Reshaping a Nanobody Interface on a Putative Pterin-4-alpha-carbinolamine Dehydratase

The target is a putative pterin-4-alpha-carbinolamine dehydratase from Roseobacteraceae, and the chain shown may be one domain of it. The binder is a nanobody, a single antibody domain that reaches its target mainly through three loops, CDR1, CDR2 and CDR3. Both chains are numbered sequentially as shown, not by an antibody scheme.

Target sequence: MTELLSRAELNTFVTPLENTGWTRTHDGHALSKTFVFADFVSAFDWMTRVARISQEMNHHPEWTNVYKTVAVTLTTHDANGLTMKDITLAQDMDKAANA
Starting design: QVQLQESGGGLVQAGGSLRLSCAASGNTSRIKFTGWYRQAPGKERELVASIFSSGTINYADSVKGRFTISRDNAKNTVYLQMNSLKPEDTAVYYCAAWGLYSSDGGYSRSSLEAYWGQGTQVTVSS

The predicted pose of the binder on its target:
């Protein structure tokens, strides 16, 4: 089973993500960020690249696309909170957005 | 899969230095994260230092300024340079990695999995 991050691990891994626009939501059980792209095609291209990463990890975001905006929420449901899967996917989403 | 082997532990006097090595073998190109953890007797295992495949590095507050994590991709090895060691640093040090695993070689059945080494003892005498 996927293991929840400890309080110390959350402080260590989440603080840098907050500096790139992520916020802890759902009483700290999730990470959320809204990405804004130049246009719809750019947003969809980014979502396509993230989808491949997500499938490789077997970890999928809750997300909503409206035009050039993608609202993302990451959580590990079977752990009822944040795990290394959430941290890793968040970092990959940021990296893909800057490419 | 990924196999991890730690080395470099031992006995050292307070104020001394040690360098730990974590050599990875197997599907090492799929590693997304490598970290050093430690566990002292009667305590929970705790993160010491980490490096992501992106190059992002993190340290626990208790070791900042004294420990340095680094990676040699050619050797598939992650190092932990430990300087100014204190008796409180005494613990078994574990290397851990999170990497992509797939039984069929494809991403449709892959997942991010954790791998752990056997640990290496670091003892700091006063």
């Amino acid at each position: 089973m996927t293991e929840l991050l400890s309080r110390a691990e959350l402080n260590t891994f989440v603080t840098p993500l907050e500096n790139t626009g992520w916020t802890r939501t759902h009483d700290g059980h999730a990470l959320s960020k809204t990405f804004v792209f130049a246009d719809f095609v750019s947003a969809f291209d980014w979502m396509t690249r993230v989808a491949r990463i997500s499938q490789e990890m077997n970890h999928h975001p809750e997300w909503t696309n409206v035009y050039k905006t993608v609202a993302v929420t990451l959580t590990t449901h079977d752990a009822n909170g944040l795990t290394m899967k959430d941290i890793t996917l968040a970092q990959d989403m940021d990296k893909a957005a800057n490419a | 899969q990924v196999q991890l082997q730690e080395s470099g532990g031992g006995l050292v006097q307070a104020g001394g230095s040690l360098r730990l090595s974590c050599a990875a073998s197997g599907n090492t190109s799929r590693i997304k994260f490598t970290g050093w953890y430690r566990q002292a007797p009667g305590k929970e295992r705790e993160l010491v230092a980490s490096i992501f495949s992106s190059g992002t590095i993190n340290y626990a507050d208790s070791v900042k300024g004294r420990f340095t994590i680094s990676r040699d991709n050619a050797k598939n090895t992650v190092y932990l340079q430990m300087n100014s060691l204190k008796p409180e640093d005494t613990a078994v040090y574990y290397c851990a990695a999170w990497g992509l695993y797939s039984s069929d070689g494809g991403y449709s059945r892959s997942s991010l999995e954790a791998y752990w080494g056997q640990g290496t003892q670091v003892t700091v005498s006063s």

All the structures are models, and each effect on binding was read from a structure prediction model's scoring of the interface, not from an experiment.

The starting design lay across a mostly helical surface. From CDR2, the binder's Phe52 sat among the target's Phe13, Met84, Ile87 and Gln91, while its Asn58 met Thr12 and Phe13. From CDR1, Phe33 touched the target's Phe13 and Met84, Arg30 formed a salt bridge with Glu56, and Lys32 formed another with Asp92. CDR3 ran along the target's Gln55, Glu56 and Met57, with Leu112 also reaching Lys85 and Thr88. Two framework residues joined in: Tyr37 hydrogen-bonded to the target's Glu9, and Leu47 lay against Glu9, Thr12 and Phe13.

1. The first design carried the edit S111W, in CDR3. Ser111 had paired backbone to backbone with the target's Glu56, its side chain taking no listed part. Predicted affinity was lower, and the starting design remained the working design. Trp111 lost the pairing and only grazed the target's Lys85. Nearby, the binder's Leu112 gave up both its backbone bond to and its packing against Met57, outweighing new contacts from Ser54 and Thr56 to the target's Gln91. The likely reason is bulk: a large indole is hard to fit where the backbone runs close to the target.

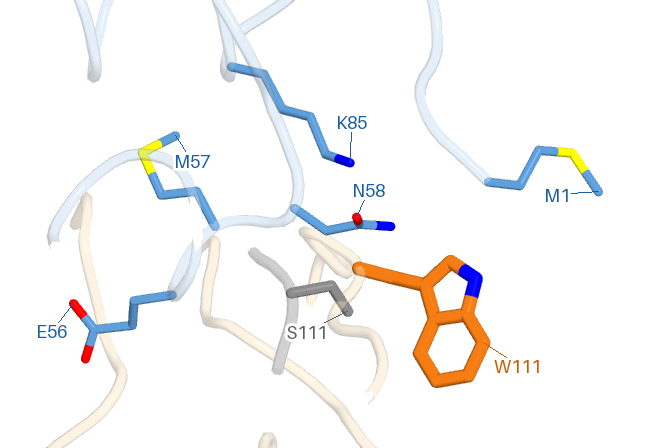
Close-up of S111W, with the old side chain in gray, the new one in orange and the target's Met1, Glu56, Met57, Asn58 and Lys85 in blue. Each close-up shows one of several predicted models, with close polar atoms joined by dashes; some don't hold up in repeat predictions, and the text doesn't count them.

2. R30S/N58D changed CDR1 and CDR2 together. Arg30 held the salt bridge with the target's Glu56; Asn58 hydrogen-bonded through its side chain to the backbone of Thr12 and rested on Thr12 and Phe13. The pair was computed to be unfavorable, so neither edit was kept. Ser30 made no lasting contact, and Asp58 stayed against Thr12 but lost Phe13. A charged carboxylate is probably a poor neighbor for that aromatic ring, although the two edits cannot be judged separately here.

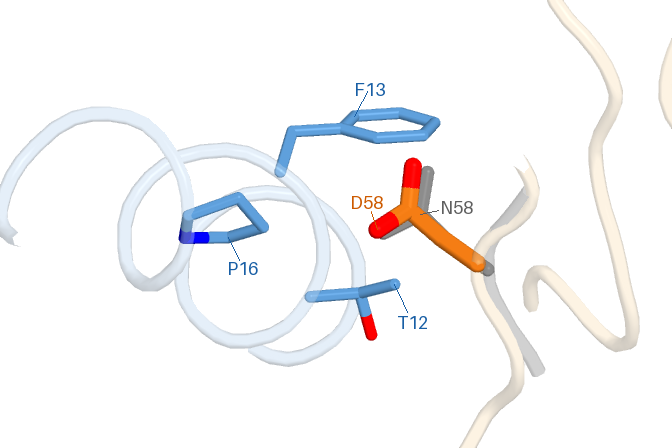
Close-up of N58D beside the target's Thr12, Phe13 and Pro16.

3. F52Y added a single hydroxyl to the CDR2 phenylalanine that sat among the target's Phe13, Met84, Ile87 and Gln91. Predicted affinity was much lower, and the working design was unchanged. The model no longer placed the binder with confidence, so no new contacts can be described. One plausible reason is that the polar hydroxyl was unwelcome in surroundings that are largely nonpolar.

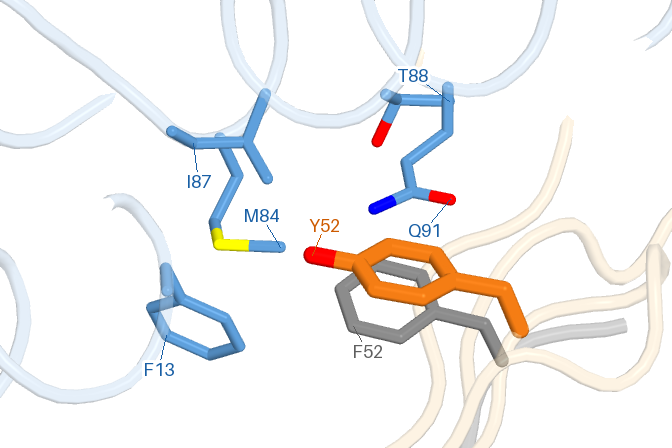
Close-up of F52Y with the target's Phe13, Met84, Ile87, Thr88 and Gln91.

4. N58V/S110R paired a CDR2 edit with one in CDR3. Asn58 contacted the target's Thr12 and Phe13 as before, while the side chain of Ser110 hydrogen-bonded to the backbone of Glu56 and lay against that residue. This design was computed to be strongly unfavorable and was set aside. Its placement was too uncertain to show what Val58 or Arg110 did, and the contacts offer no explanation.

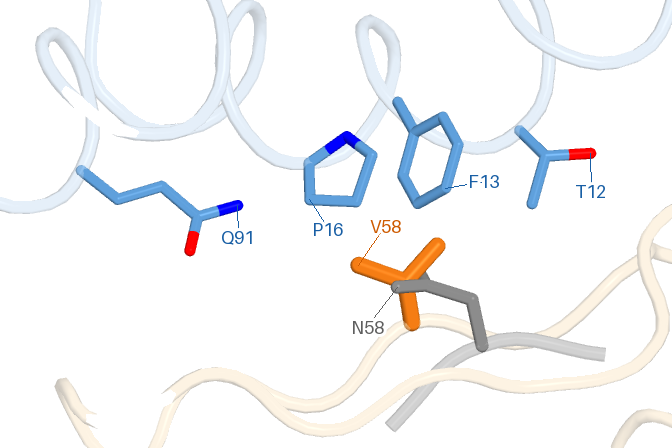
Close-up of N58V with the target's Thr12, Phe13, Pro16 and Gln91.

5. F33V/S111G trimmed two side chains. Phe33 in CDR1 touched the target's Phe13 and Met84; Ser111 in CDR3 made its backbone pairing with Glu56. Predicted affinity was higher, and both edits passed into the working design. Val33 kept Met84 but not Phe13, and Gly111 preserved the pairing, as a residue bonding through its backbone can. The binder's Thr56 now hydrogen-bonded to and packed against the target's Gln91, though some contacts from Asn58, Ser110 and Leu112 were lost. The gain at Gln91 may account for the result, but the design does not show which edit brought it about.

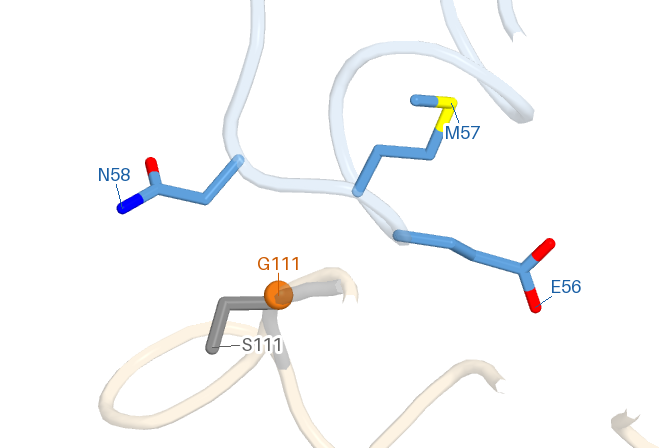
Close-up of S111G near the target's Glu56, Met57 and Asn58.

6. N58F/W98L altered CDR2 and CDR3. In the working design Asn58 now made only light contact with the target's Thr12, Phe13 and Pro16, while Trp98 rested on Met84. Predicted affinity fell sharply, and the working design stood. No trustworthy placement emerged, so the interactions of Phe58 and Leu98 are unknown. Phe58 may have been too bulky, or Leu98 a weak substitute for the broad, aromatic tryptophan; the pair leaves this open.

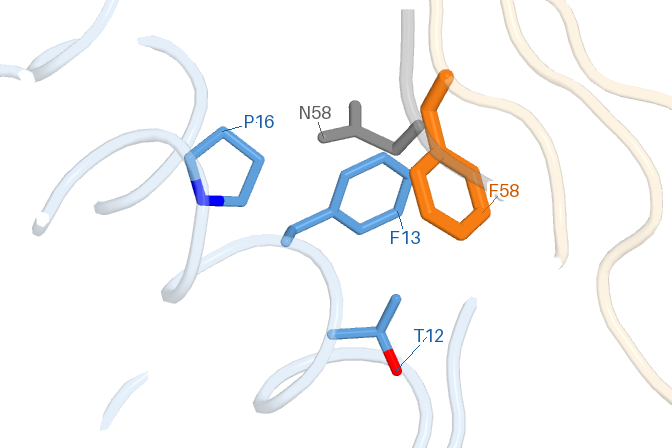
Close-up of N58F with the target's Thr12, Phe13 and Pro16.

7. S50N/Y107A followed. Ser50 in CDR2 contacted the target's Phe13, and Tyr107 in CDR3 covered part of Glu56. The combination was computed to be highly unfavorable, and it was not adopted. Asn50 still met Phe13, whereas Ala107 made only slight contact with Gln55. More striking were the losses elsewhere: the binder's Phe52 left Phe13, and Thr56 lost its contacts with Gln91. The larger, polar Asn50 may have disturbed its CDR2 neighbors, but the edits were not separated.

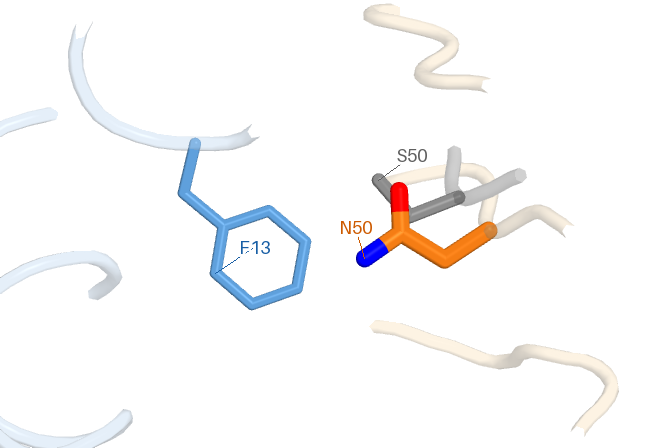
Close-up of S50N beside the target's Phe13.

8. S110G removed a CDR3 side chain that hydrogen-bonded to the backbone of the target's Gln55 and lay against Glu56. Predicted affinity was lower, leaving the working design in place. The whole binder shifted in the model. Gly110 came faintly near the target's Thr83 and Lys85, Gly111 lost its pairing with Glu56, and Leu112 exchanged Thr88 for Met84. Glycine has no side chain with which to keep the serine's contacts, though this alone may not explain so broad a movement.

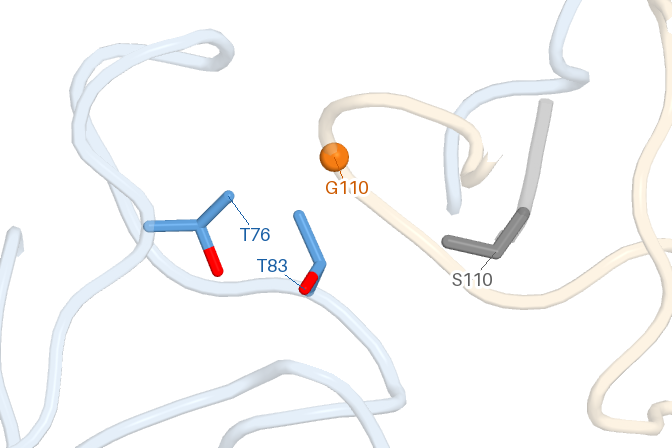
Close-up of S110G, with the old binder laid onto the new pose, near the target's Thr76 and Thr83.

9. S54T was a small edit in CDR2, where Ser54 lightly touched the target's Gln91 and Lys95. It was computed to be favorable and became part of the working design. Thr54 hydrogen-bonded to Gln91 and packed more firmly against both residues. Threonine keeps serine's hydroxyl and adds a methyl group, which probably supplied the extra contact.

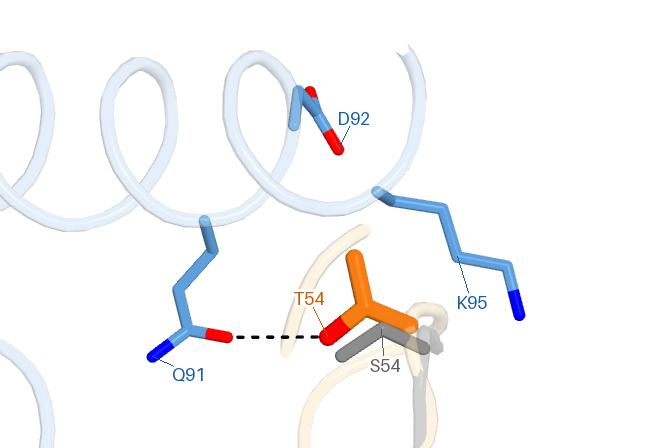
Close-up of S54T with the target's Gln91, Asp92 and Lys95.

10. L112Q replaced a CDR3 leucine that lay against the target's Lys85 and Thr88. The predicted loss of affinity was large, and leucine was retained. The binder could not be placed reliably, so Gln112 has no contacts to report. The likely cost was exchanging a nonpolar side chain for a polar amide where the interface relied on packing.

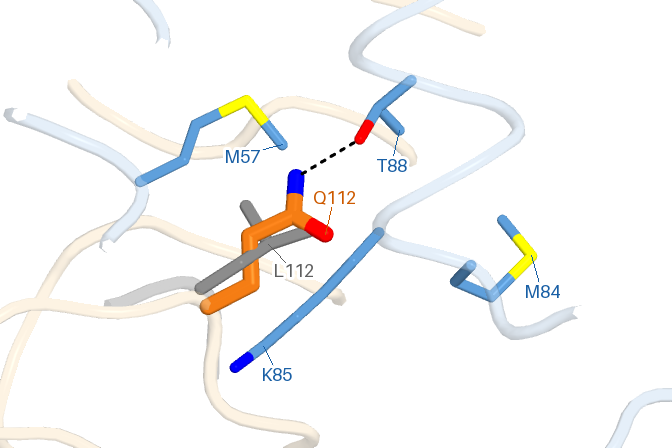
Close-up of L112Q with the target's Met57, Met84, Lys85 and Thr88.

11. T56P/N58Q made two changes in CDR2. Thr56 hydrogen-bonded to and packed against the target's Gln91; Asn58 lightly met Thr12, Phe13 and Pro16. Predicted affinity was lower, and the working design did not change. Pro56 still lay against Gln91 and Gln58 gained firmer contact with Thr12 and Phe13, yet Thr54 lost its hold on Gln91. Proline also lacks the hydroxyl that threonine offers, a probable part of the cost, though the edits came together.

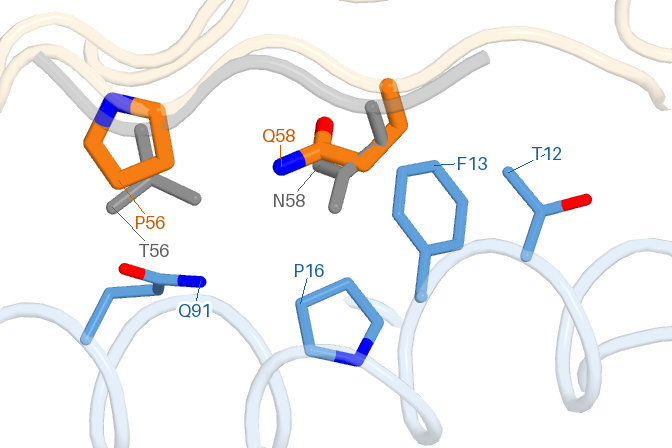
Close-up of N58Q and T56P with the target's Thr12, Phe13, Pro16 and Gln91.

12. T54S/L112T undid the earlier change at position 54 and put threonine in place of Leu112. Thr54 engaged the target's Gln91 and Lys95, and Leu112 engaged Lys85 and Thr88. This was computed to be strongly unfavorable, and neither edit was kept. Again the placement was unreliable. Because Ser54 had been part of an earlier working design that was modelled with confidence, suspicion falls on Thr112, which is smaller and more polar than leucine.

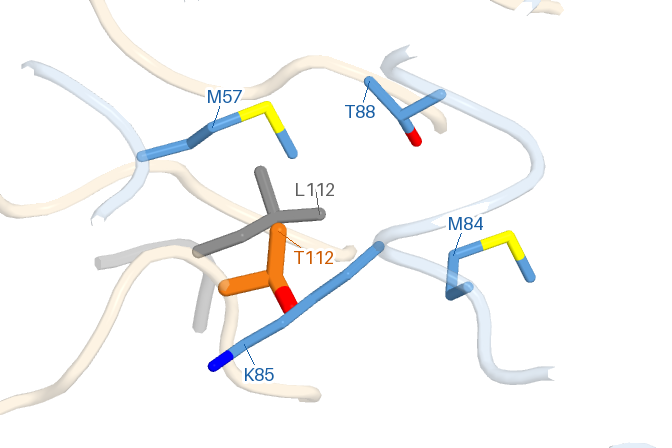
Close-up of L112T with the target's Met57, Met84, Lys85 and Thr88.

13. R30H/Y107R changed CDR1 and CDR3. Arg30 made the salt bridge with the target's Glu56, while Tyr107 bonded through its backbone to Gln55 and packed against it. Predicted affinity was essentially unchanged, and the working design was kept as it was. Neither His30 nor Arg107 formed a lasting contact. The lost interactions, at the edge of the interface, perhaps contributed little, or small effects canceled.

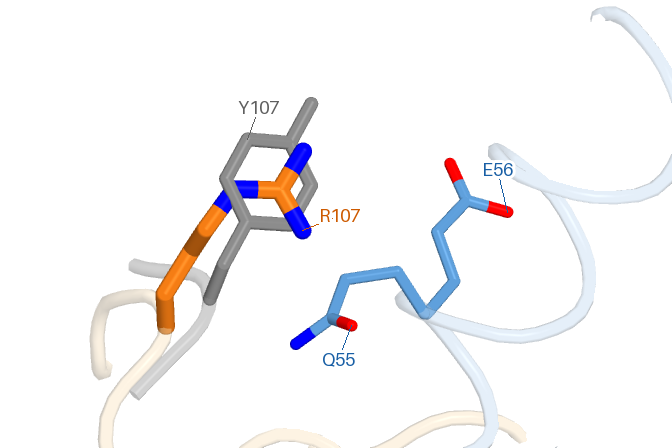
Close-up of Y107R beside the target's Gln55 and Glu56.

14. N58V/S110R returned, now on a working design that also carried Val33, Thr54 and Gly111. Asn58 was only lightly in touch with the target's Thr12, Phe13 and Pro16, and Ser110 lay against Glu56. This time predicted affinity was higher, and both edits were carried forward. Val58 packed against all three of its neighbors, and Thr56 also reached Pro16; Arg110 found no stable partner. A compact, nonpolar side chain seems to suit this patch, but the pair was not split, and why the altered background mattered is unclear.

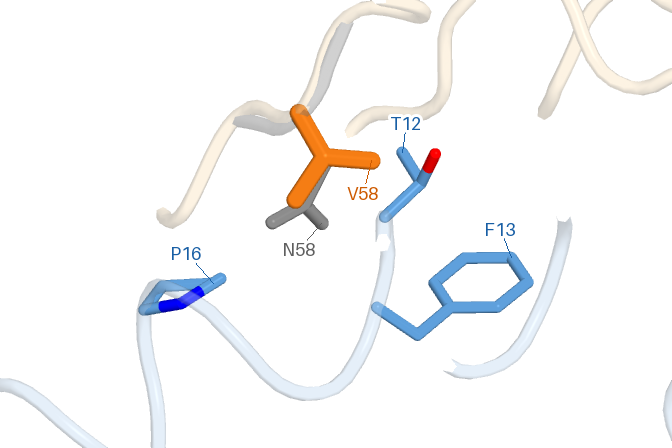
Close-up of N58V with the target's Thr12, Phe13 and Pro16.

15. R109L exchanged a charged CDR3 side chain for a nonpolar one. Arg109 bonded through its backbone to the target's Asn58. The edit was computed to be neutral, and arginine stayed. Leu109 made the same backbone bond, which probably explains why the side chain mattered so little.

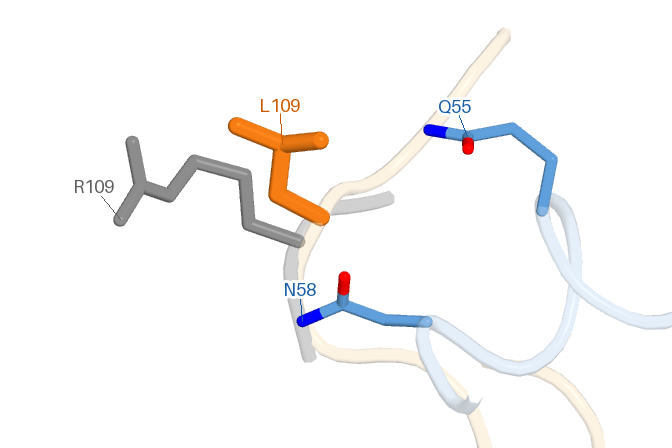
Close-up of R109L near the target's Gln55 and Asn58.

16. S108K altered another CDR3 residue, one that made only slight contact with the target's Glu56. Predicted affinity hardly moved, and serine was kept. Lys108 formed no stable contact, while the binder's Arg110 settled against Gln55. A side chain so little engaged probably had little to lose.

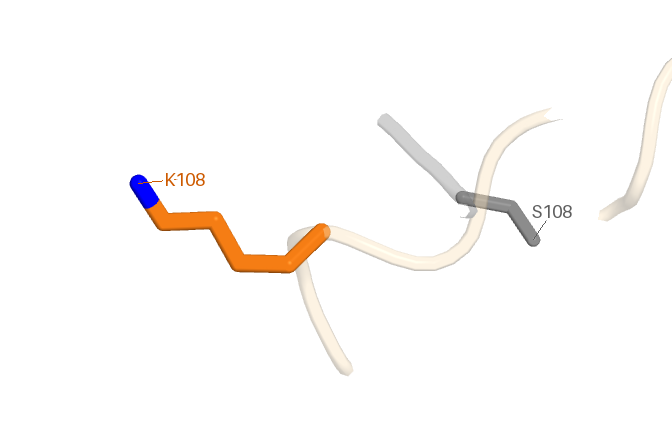
Close-up of S108K, with the old binder laid onto the new pose and no target residue close enough to be drawn.

17. F52I tested a branched, nonpolar side chain in place of the CDR2 phenylalanine that touched the target's Phe13, Met84, Ile87 and Gln91. Predicted affinity was far lower, and Phe52 remained. Ile52 kept only Gln91, and the hydrogen bonds from the binder's Thr54 and Thr56 to that residue disappeared. Isoleucine is nonpolar but smaller than phenylalanine and not aromatic, so it probably could not fill the same space.

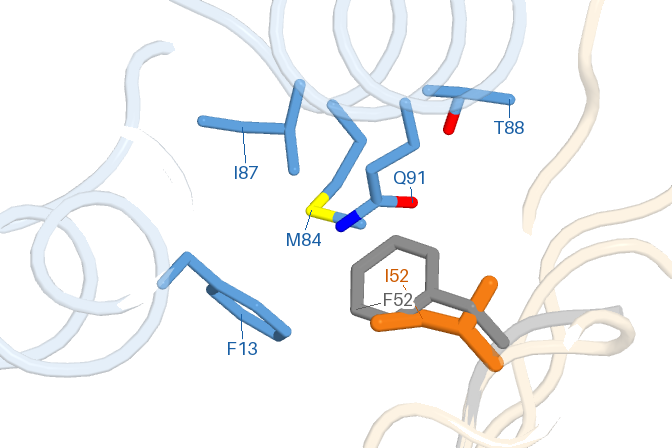
Close-up of F52I with the target's Phe13, Met84, Ile87, Thr88 and Gln91.

The best design overall was the one formed when N58V/S110R joined F33V/S111G and S54T. Its predicted affinity was far higher than that of the starting design, and its interface was modelled with confidence.

Final design: QVQLQESGGGLVQAGGSLRLSCAASGNTSRIKVTGWYRQAPGKERELVASIFSTGTIVYADSVKGRFTISRDNAKNTVYLQMNSLKPEDTAVYYCAAWGLYSSDGGYSRRGLEAYWGQGTQVTVSS

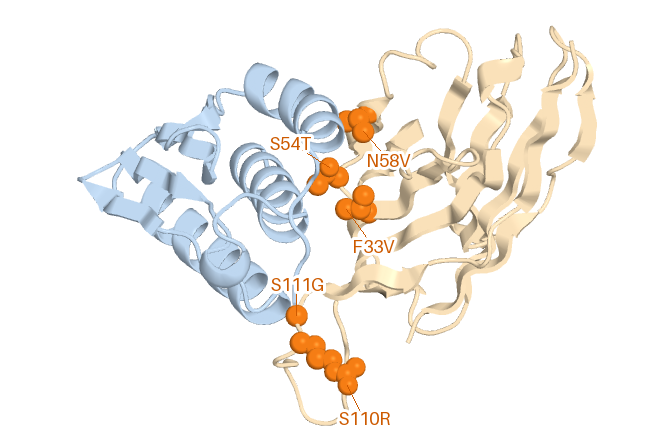
The whole final complex, with the target in pale blue, the binder in pale orange and the side chains that differ from the start shown as orange spheres.

This target wants a nonpolar core bordered by a few well-placed polar contacts. The predictions most clearly favor phenylalanine at binder position 52, against the target's Phe13, Met84, Ile87 and Gln91: neither an added hydroxyl nor a smaller aliphatic side chain served. They also favor leucine at 112, facing Met57, Lys85 and Thr88, where polar replacements should be avoided. Threonine at 54 is preferred to serine for engaging Gln91 and Lys95, and Thr56 appears to help at Gln91, though proline there was tried only alongside another edit.

At position 58, compact and nonpolar valine suits Thr12, Phe13 and Pro16, but only in the later background and together with Arg110. Aspartate, phenylalanine and glutamine there all came in unfavorable pairs. Val33 and Gly111 are supported as a pair; tryptophan at 111 is best avoided. At 110, glycine was unfavorable, while arginine was accepted alongside Val58 without a clear contact of its own. Trp98 and Ser50 are sensibly kept, since the designs that changed them did poorly, though never through those edits alone.

The edge of the interface looks more forgiving. Positions 108 and 109 tolerated new side chains, and 30 and 107 tolerated one joint change, though other edits there appeared in unfavorable pairs. Lys32, facing Asp92, and Leu100, against Glu56 and Met57, were never varied, so their importance remains a reasonable guess from the modelled contacts.